The binder covered a mostly helical surface of the target, terminase, where aliphatic and aromatic side chains lay among charged residues and short loops. The starting design was a 67-residue minibinder.

Target sequence: MGLSPGLRHNAQLAARESLSAGQALVASPESLHTYLREMKHDVEQLRQLPTIADRILRKRDVLLPKWQPVAARYVESGEVFNNLIFAYCVIWLFDAGDFDTALDWAEVAIAQSQPTPENIKSTFPAFVADTVLAWAQREAEHGHSVEPYFSRVFTHIRHDWRLHEEINAKWFKFAALLLLRDSKGRPMPSAVEDANILQAADELLAQAHAFHPLVGVKSLREKIAMRLRKLNPLPHGGADAGEDAARLLAQHATDPGQSAFQQSAQDAAP

Starting binder sequence: MSAQEEFDDFLLAVMRALSNGDREELIKVLRKQFPDLSDEEVKKLADYLYEEYLEFFHPDPSDFKKK

Here is the predicted structure of the unmutated complex.
Amino acid sequence: MGLSPGLRHNAQLAARESLSAGQALVASPESLHTYLREMKHDVEQLRQLPTIADRILRKRDVLLPKWQPVAARYVESGEVFNNLIFAYCVIWLFDAGDFDTALDWAEVAIAQSQPTPENIKSTFPAFVADTVLAWAQREAEHGHSVEPYFSRVFTHIRHDWRLHEEINAKWFKFAALLLLRDSKGRPMPSAVEDANILQAADELLAQAHAFHPLVGVKSLREKIAMRLRKLNPLPHGGADAGEDAARLLAQHATDPGQSAFQQSAQDAAP
Amino acid sequence: MSAQEEFDDFLLAVMRALSNGDREELIKVLRKQFPDLSDEEVKKLADYLYEEYLEFFHPDPSDFKKK
């Protein structure tokens, strides 16, 4: 047995007025009921929007300003429970492009074992890995930096997130492609002068293949081998290709004499 | 603490109790927030909120077509 019809109607009117005027909602049980239903309504309305771009704008301009403060209070509280508002906000922050906050909160959500909302079929680690990789691929195609977000997630992938081997393979392959980029953002093993970069990239590609043989690395590894033969370097040990790649990427960001592309991309950022 | 922060903390306490399926904790939280409600009114509110919470976790339109 729910609240009486008249009581429910009056609470709905009061809650709408409070939300639109920014008024605090501590006054009544009817306001609480209406507020909880607003979350369900907001999610359903996203599905009715015709394009991905429209949904992104709604998330950024309406839903996040409305719900992000509640999720922030949850994060600040240090309490742990399955929190659907928090889970949606993490996803919406990625869609809105606020990767700094999104990754901060995703790390919390993953540490808490938060389930994703029902409309998201992957787990949070898989969702984050796929989302950041797709973003990084688009940025790299335009010659843009993928840092700091690529390295932040790659560290988790190497150390503490459990992911399907196909996802791991894509990440290791793409890390190799990043190391091999020329001044125009294209993977060009033949233009790489540093044998350490070539060897780290080859070891990443070997690991990608070991995770998932169909990831497709053969042609790229052959080009690396050809370039290494021309450079004729002393043998190197690569016991931890992921740590080597992270170190080399960081060195390129802080040493302007390394790669013209990496130096140029870092300097050209707005 | 602002009134908005107090409401957000109350909302989180409610959500925690609902998420855990902890009816007694929910009743405790509601009784503290609404001291003017009778014990019977608080219990009815708790049960009603739990029913709404269950619908909230089933956002599939086919589940929504209950009537």

Binder helix 1 initially ran across target L32, Y35, V70, Y74 and F81, with salt bridges to target R73 and E79. Binder helix 3 met target H33, M39 and L84 and paired with target R37 and K40. All structures and binding outcomes described here were computed, and no affinity measurement supports them. Each variant was made from the best design so far, called the template, and compared with it.

## Variant 1: F7A+S19A

The bottom line on F7A+S19A was no real change in predicted binding. In binder helix 1, F7 had rested against target L25, V26 and Y35, whereas alanine reached only target Q23. A19 stayed beside target F81 but, lacking a hydroxyl, lost the hydrogen bond to the target N82 backbone. Neither the ring nor the hydroxyl appeared essential, and the starting design remained the template.

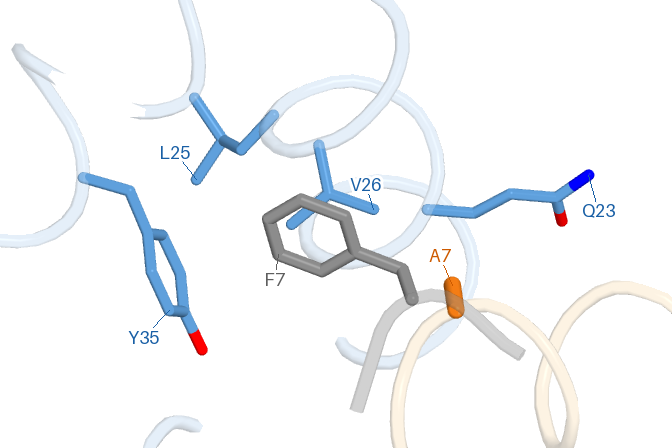
F7A is shown near target Q23, L25, V26 and Y35, with the old side chain gray, the new one orange and target residues blue. These views use one predicted model apiece and draw its polar contacts as dashes; a bond that most other predictions lack is treated as absent in the text.

## Variant 2: E55S

Under E55S, computed affinity held steady. The helix 3 glutamate had formed a salt bridge with target K40, which the short, neutral serine only grazed. The binder shifted, bringing its L12 against target F81 and its S19 against target N82, while its R16 lost packing with target E79. The salt bridge may have been worth little, or the new contacts may have offset it. The mutation was not kept.

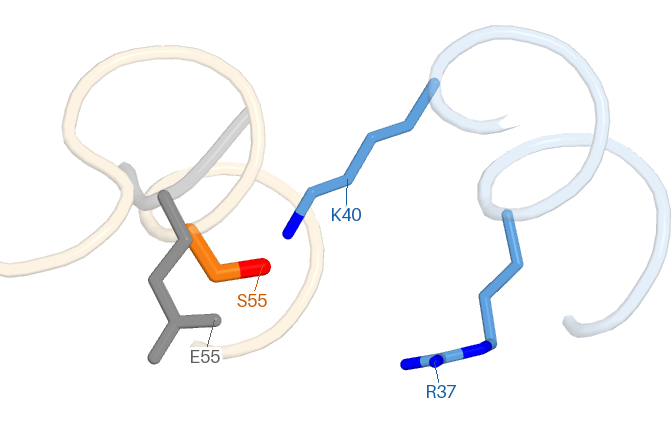
E55S is shown with target R37 and K40.

## Variant 3: Q33M

Carrying Q33M, the binder was expected to attach about as firmly as before. In helix 2, glutamine had scarcely reached target V26, and methionine settled against target A27. Binder R16 again lost packing with target E79. One small nonpolar contact at the margin was apparently too little to matter, and the template was unchanged.

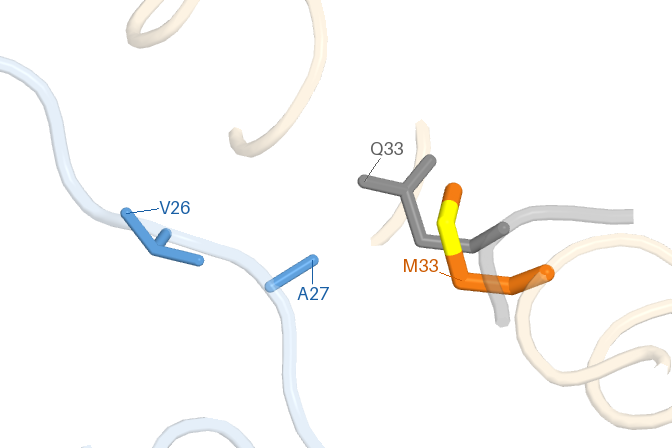
Q33M is shown with target V26 and A27.

## Variant 4: F7M+F64W

According to the model, F7M+F64W likely had little effect on binding. Methionine gave up the contacts of binder F7 with target L25, V26 and Y35 and found no lasting replacement. Position 64, in binder helix 4, engaged the target consistently with neither aromatic side chain. The result again suggested that the ring at position 7 was dispensable. Neither mutation was retained.

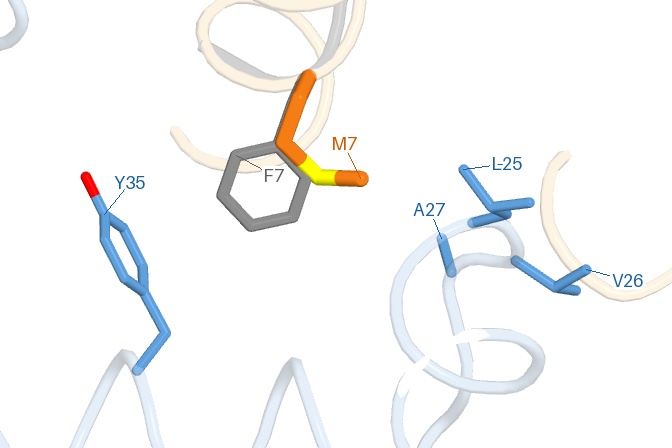
F7M is shown with target L25, V26, A27 and Y35.

## Variant 5: R16L+F56D

With R16L+F56D in place, predicted binding stayed level. Leucine at binder position 16 still touched target E79 and F81 but could not form the salt bridge to E79. In helix 3, aspartate exchanged the packing of F56 against target M39, K40 and L84 for a salt bridge with K40.

Elsewhere, binder D8 and L12 reached target V70, and binder Y53 hydrogen-bonded to the target H33 backbone. Contacts from binder D8, S19 and E52 to target R73, N82 and H33, respectively, were lost. Gains and losses may have cancelled, and the template stood.

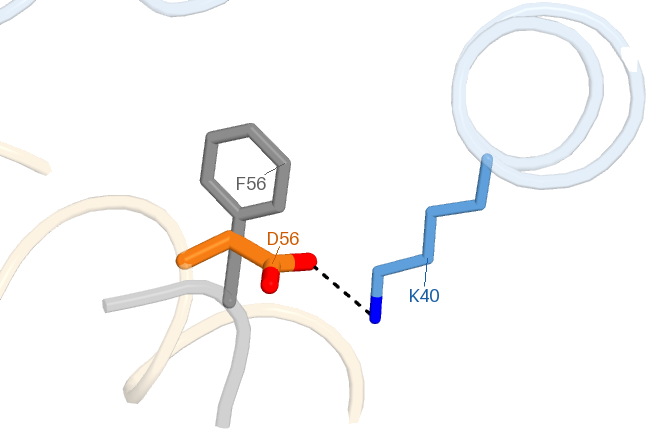
F56D is shown with target K40, the old binder laid onto the new pose.

## Variant 6: P61A

P61A produced essentially unaltered binding in the prediction. Neither proline nor alanine at this helix 4 position made a persistent contact with the target, so any added backbone freedom seemed to matter little to the interface. The mutation was not adopted.

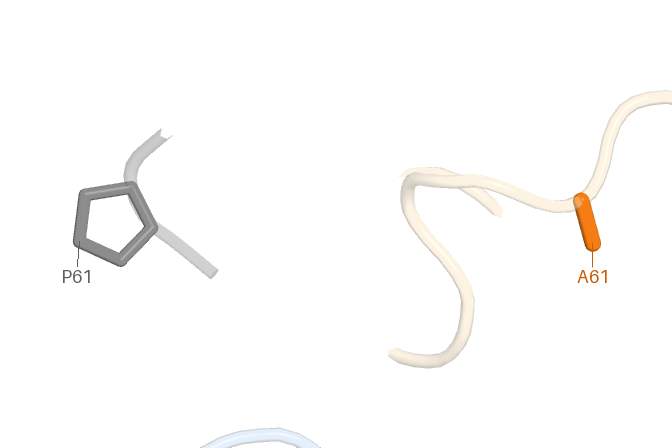
P61A is shown with the old binder laid onto the new pose and no target residue near enough to draw.

## Variant 7: F7M+S19K

For F7M+S19K, the verdict was poorer predicted binding. The variant could not be placed reliably on the target, so its contacts were unknown. In the template, binder F7 met target L25, V26 and Y35, while binder S19 sat close to target F81 and the N82 backbone. Since F7M had been tolerated alongside F64W, a long, charged lysine in that close approach was the likelier cause, though S19K was not tested alone. The pair was discarded.

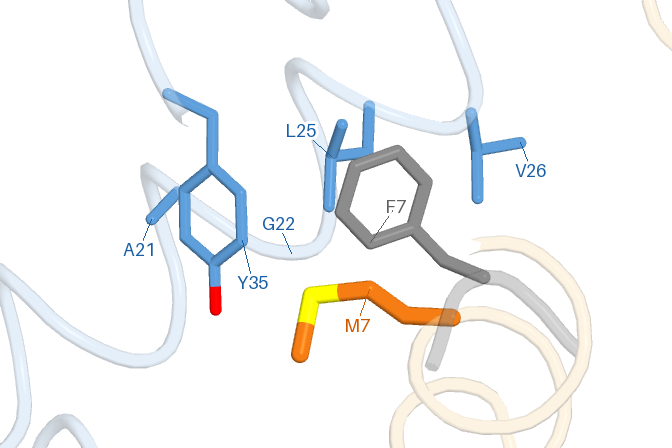
F7M is shown with target A21, G22, L25, V26 and Y35.

## Variant 8: E52Y

Under E52Y, modelled affinity went up. The helix 3 glutamate had lain against target H33 and R37 and formed a salt bridge with R37. Tyrosine instead contacted target L36, R37 and K40 and hydrogen-bonded to the L36 backbone. Binder E5 also gained a salt bridge with target R73.

A ring can cover a leucine and the aliphatic stems of arginine and lysine while its hydroxyl finds a polar partner. That combination plausibly outweighed the lost charge pair. This variant became the template.

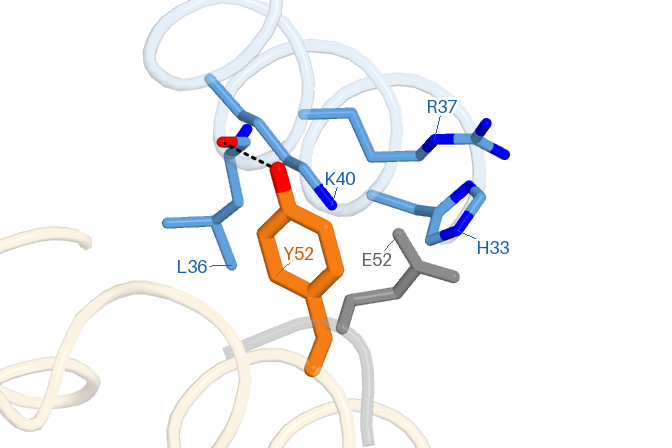
E52Y is shown with target H33, L36, R37 and K40.

## Variant 9: F7M

A binder carrying F7M alone was predicted to hold the target about as firmly as the new template did. There, F7 touched target A27 and Y35. Methionine kept only Y35, to which binder Q4 added a hydrogen bond. This single mutation supported the view that position 7 did not require an aromatic ring. It was not carried forward.

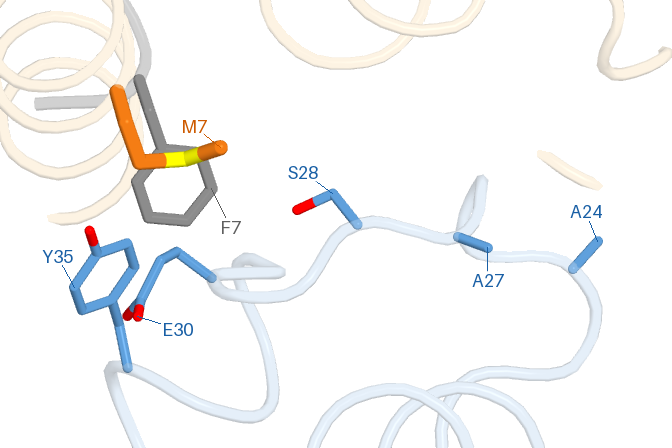
F7M is shown with target A24, A27, S28, E30 and Y35.

## Variant 10: L12I

The model indicated that L12I likely diminished binding. Leucine in binder helix 1 had fitted against target R73, Y74 and F81, and the isoleucine variant yielded no dependable pose to compare. Isoleucine is the same size but branches next to the backbone and is less favorable in helices, so shape or helix stability may have been responsible. L12 was retained.

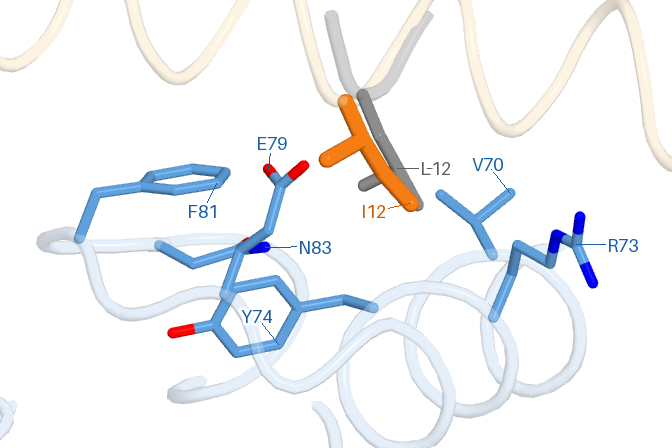
L12I is shown with target V70, R73, Y74, E79, F81 and N83.

## Variant 11: Y52D+F56A

With Y52D+F56A in place, computed binding fell. Aspartate at binder position 52 formed a salt bridge with target R37 and a hydrogen bond with target H33, but lost the tyrosine's hold on target L36 and K40. Binder F56 had covered target M39, K40 and V43, while alanine merely brushed L36 and K40. The pose moved, binder L49 reached target L36, and the salt bridge from binder E5 to target R73 disappeared.

The new polar contacts apparently could not replace two rings on helix 3, although the cost could not be divided between the mutations. Both were dropped.

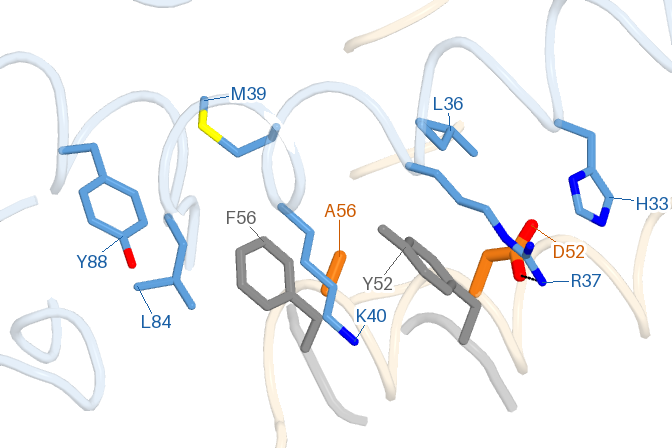
Y52D+F56A is shown with target H33, L36, R37, M39, K40, L84 and Y88.

## Variant 12: M15L+R16K

What M15L+R16K produced was tighter predicted binding. In helix 1, methionine had contacted target F81, N83 and I85, whereas leucine lay against target L36 and F81. Lysine preserved the arginine's salt bridge with target E79 and its contact with F81, and also packed along E79. As the binder repositioned, its Y52 gained target H33 and its F56 lost target M39.

The less flexible leucine may have seated the helix better while lysine maintained the charge pair, but neither was tested separately. Both entered the template.

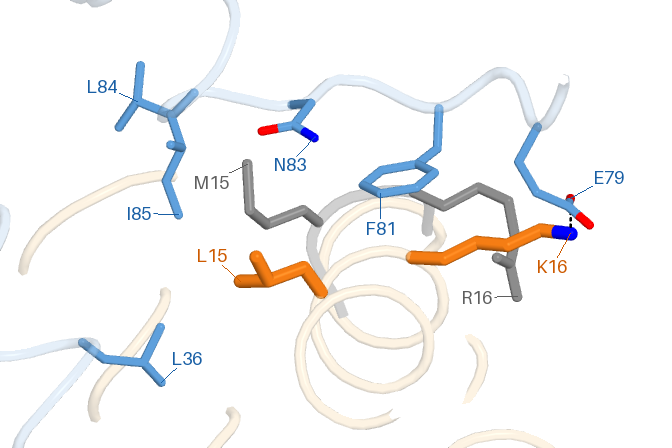
M15L+R16K is shown with target L36, E79, F81, N83, L84 and I85.

## Variant 13: F7L+Y48W

The net result of F7L+Y48W was poorer modelled binding. Binder position 7 moved from target V26, A27 and Y35 to L25 and V26. In helix 3, tryptophan remained against target H33 but lost the hydrogen bond that Y48 had made to it. The pose changed, adding contacts from binder L49 to target H33 and from binder F56 to target M39 and L84.

Given the earlier tolerance at position 7, the missing hydrogen bond or the larger ring at 48 was a plausible but unproven cause. The template was kept.

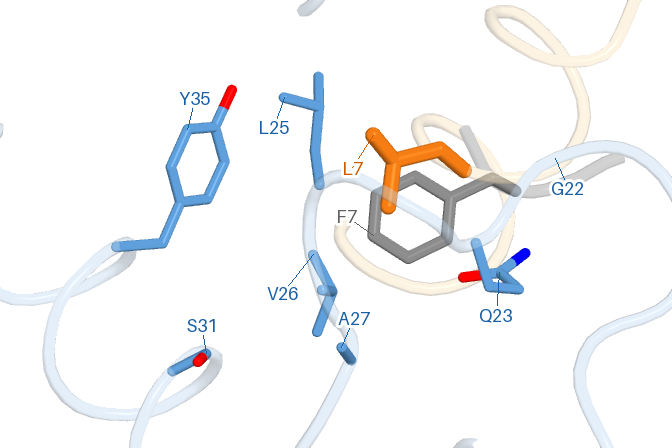
F7L is shown with target G22, Q23, L25, V26, A27, S31 and Y35.

## Variant 14: L11F

Under L11F, predicted affinity increased. In the template, this helix 1 leucine touched only target Y35. Phenylalanine reached target L32, Y35, L36, V70 and I85, suggesting that it filled a hydrophobic pocket that leucine had left partly empty. The binder also resettled, restoring contacts from its F56 to target M39 and L84, while its Y52 left target H33. L11F was carried forward.

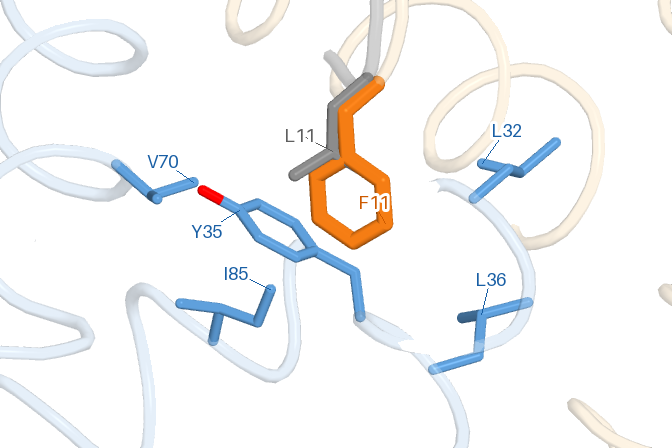
L11F is shown with target L32, Y35, L36, V70 and I85.

## Variant 15: S19A+F56V

Carrying S19A+F56V, the binder was expected to attach with much the same firmness. Alanine at binder position 19 lost the hydrogen bond and contact with target N82 and leaned on target F81 instead. Valine kept only target K40 of the M39, K40 and L84 patch under binder F56, and binder Y52 regained target H33. Both positions seemed able to accept smaller side chains in this setting, but the template did not change.

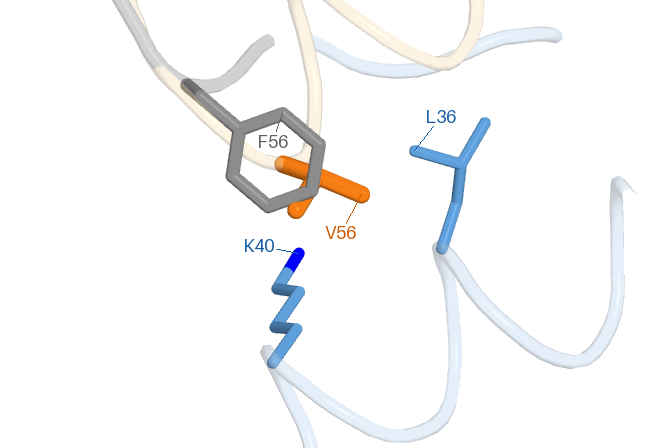
F56V is shown with target L36 and K40, the old binder laid onto the new pose.

## Variant 16: E55D+F57W

By the model's account, E55D+F57W likely enhanced binding. Aspartate at binder position 55 kept the salt bridge with target K40, with less packing. Neighboring F57 had offered only a hydrogen bond from its backbone to target E118. Tryptophan lay against target L36, M39, L84 and I85 and hydrogen-bonded to the L36 backbone. Elsewhere, binder K16 gained packing with target E79, binder P59 reached target N82, and binder S19 traded packing with N82 for target F81.

An indole offers both a broad nonpolar face and a hydrogen-bond donor, which would suit this site. The contacts pointed toward F57W, but no variant separated it from E55D. The pair joined the template.

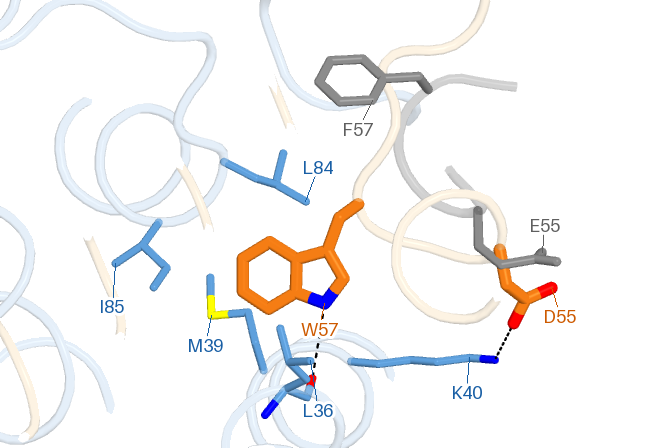
E55D+F57W is shown with target L36, M39, K40, L84 and I85, the old binder laid onto the new pose.

## Variant 17: F11K

With F11K in place, predicted binding fell sharply. Binder F11 had been nestled among target L32, Y35, L36 and I85, and the lysine variant found no credible placement. Removing the ring and introducing a charge into a hydrophobic pocket probably accounted for the large loss. F11 was retained.

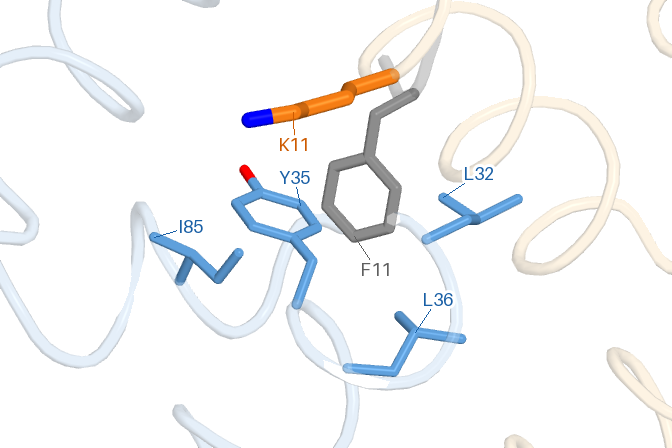
F11K is shown with target L32, Y35, L36 and I85.

## The final design

Variant 16 was the best overall, carrying L11F+M15L+R16K+E52Y+E55D+F57W. It was predicted to bind far better than the starting design, with a confidently modelled interface.

Final binder sequence: MSAQEEFDDFFLAVLKALSNGDREELIKVLRKQFPDLSDEEVKKLADYLYEYYLDFWHPDPSDFKKK

Its unmutated tail also made contacts absent at the start. Binder K66 hydrogen-bonded to the backbone of target T116, P117 and I120, and binder K67 to target T123. No variant tested their contribution.

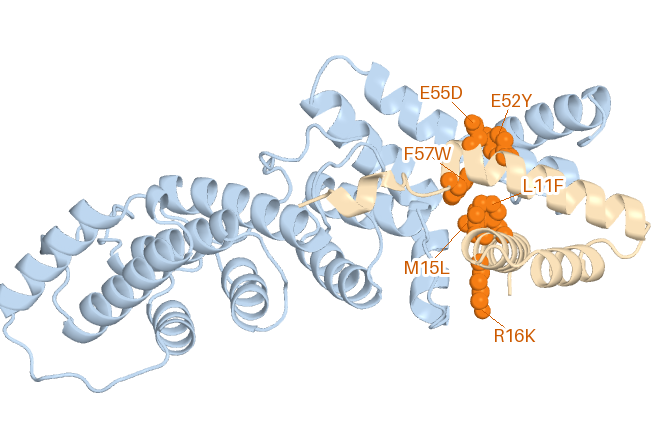
The final complex is shown with the target pale blue, the binder pale orange and side chains that differ from the start as orange spheres.

## What the target wanted from a binder

The predictions favored aromatic coverage of the hydrophobic surface around target L36. Phenylalanine at binder position 11, against target L32, Y35, L36 and I85, and tyrosine at 52, against target L36 and R37, each helped as single mutations. Tryptophan at 57 extended the coverage to target M39 and L84, with its benefit seen only alongside D55. Leucine was preferred to isoleucine at binder position 12, and L15 with K16 suited the region around target F81 and E79.

Salt bridges from binder positions 16 and 55 to target E79 and K40 were present in the best design, but each could be lost in earlier variants without a predicted penalty. Binder position 7 accepted methionine, and positions 19 and 56 accepted smaller residues in some combinations. The mutations tried at 33, 61 and 64 brought no predicted gain.

The predictions argued most strongly against lysine at binder position 11. They also disfavored removing the rings at 52 and 56 together and, less certainly because each came with a second mutation, placing lysine at 19 or tryptophan at 48.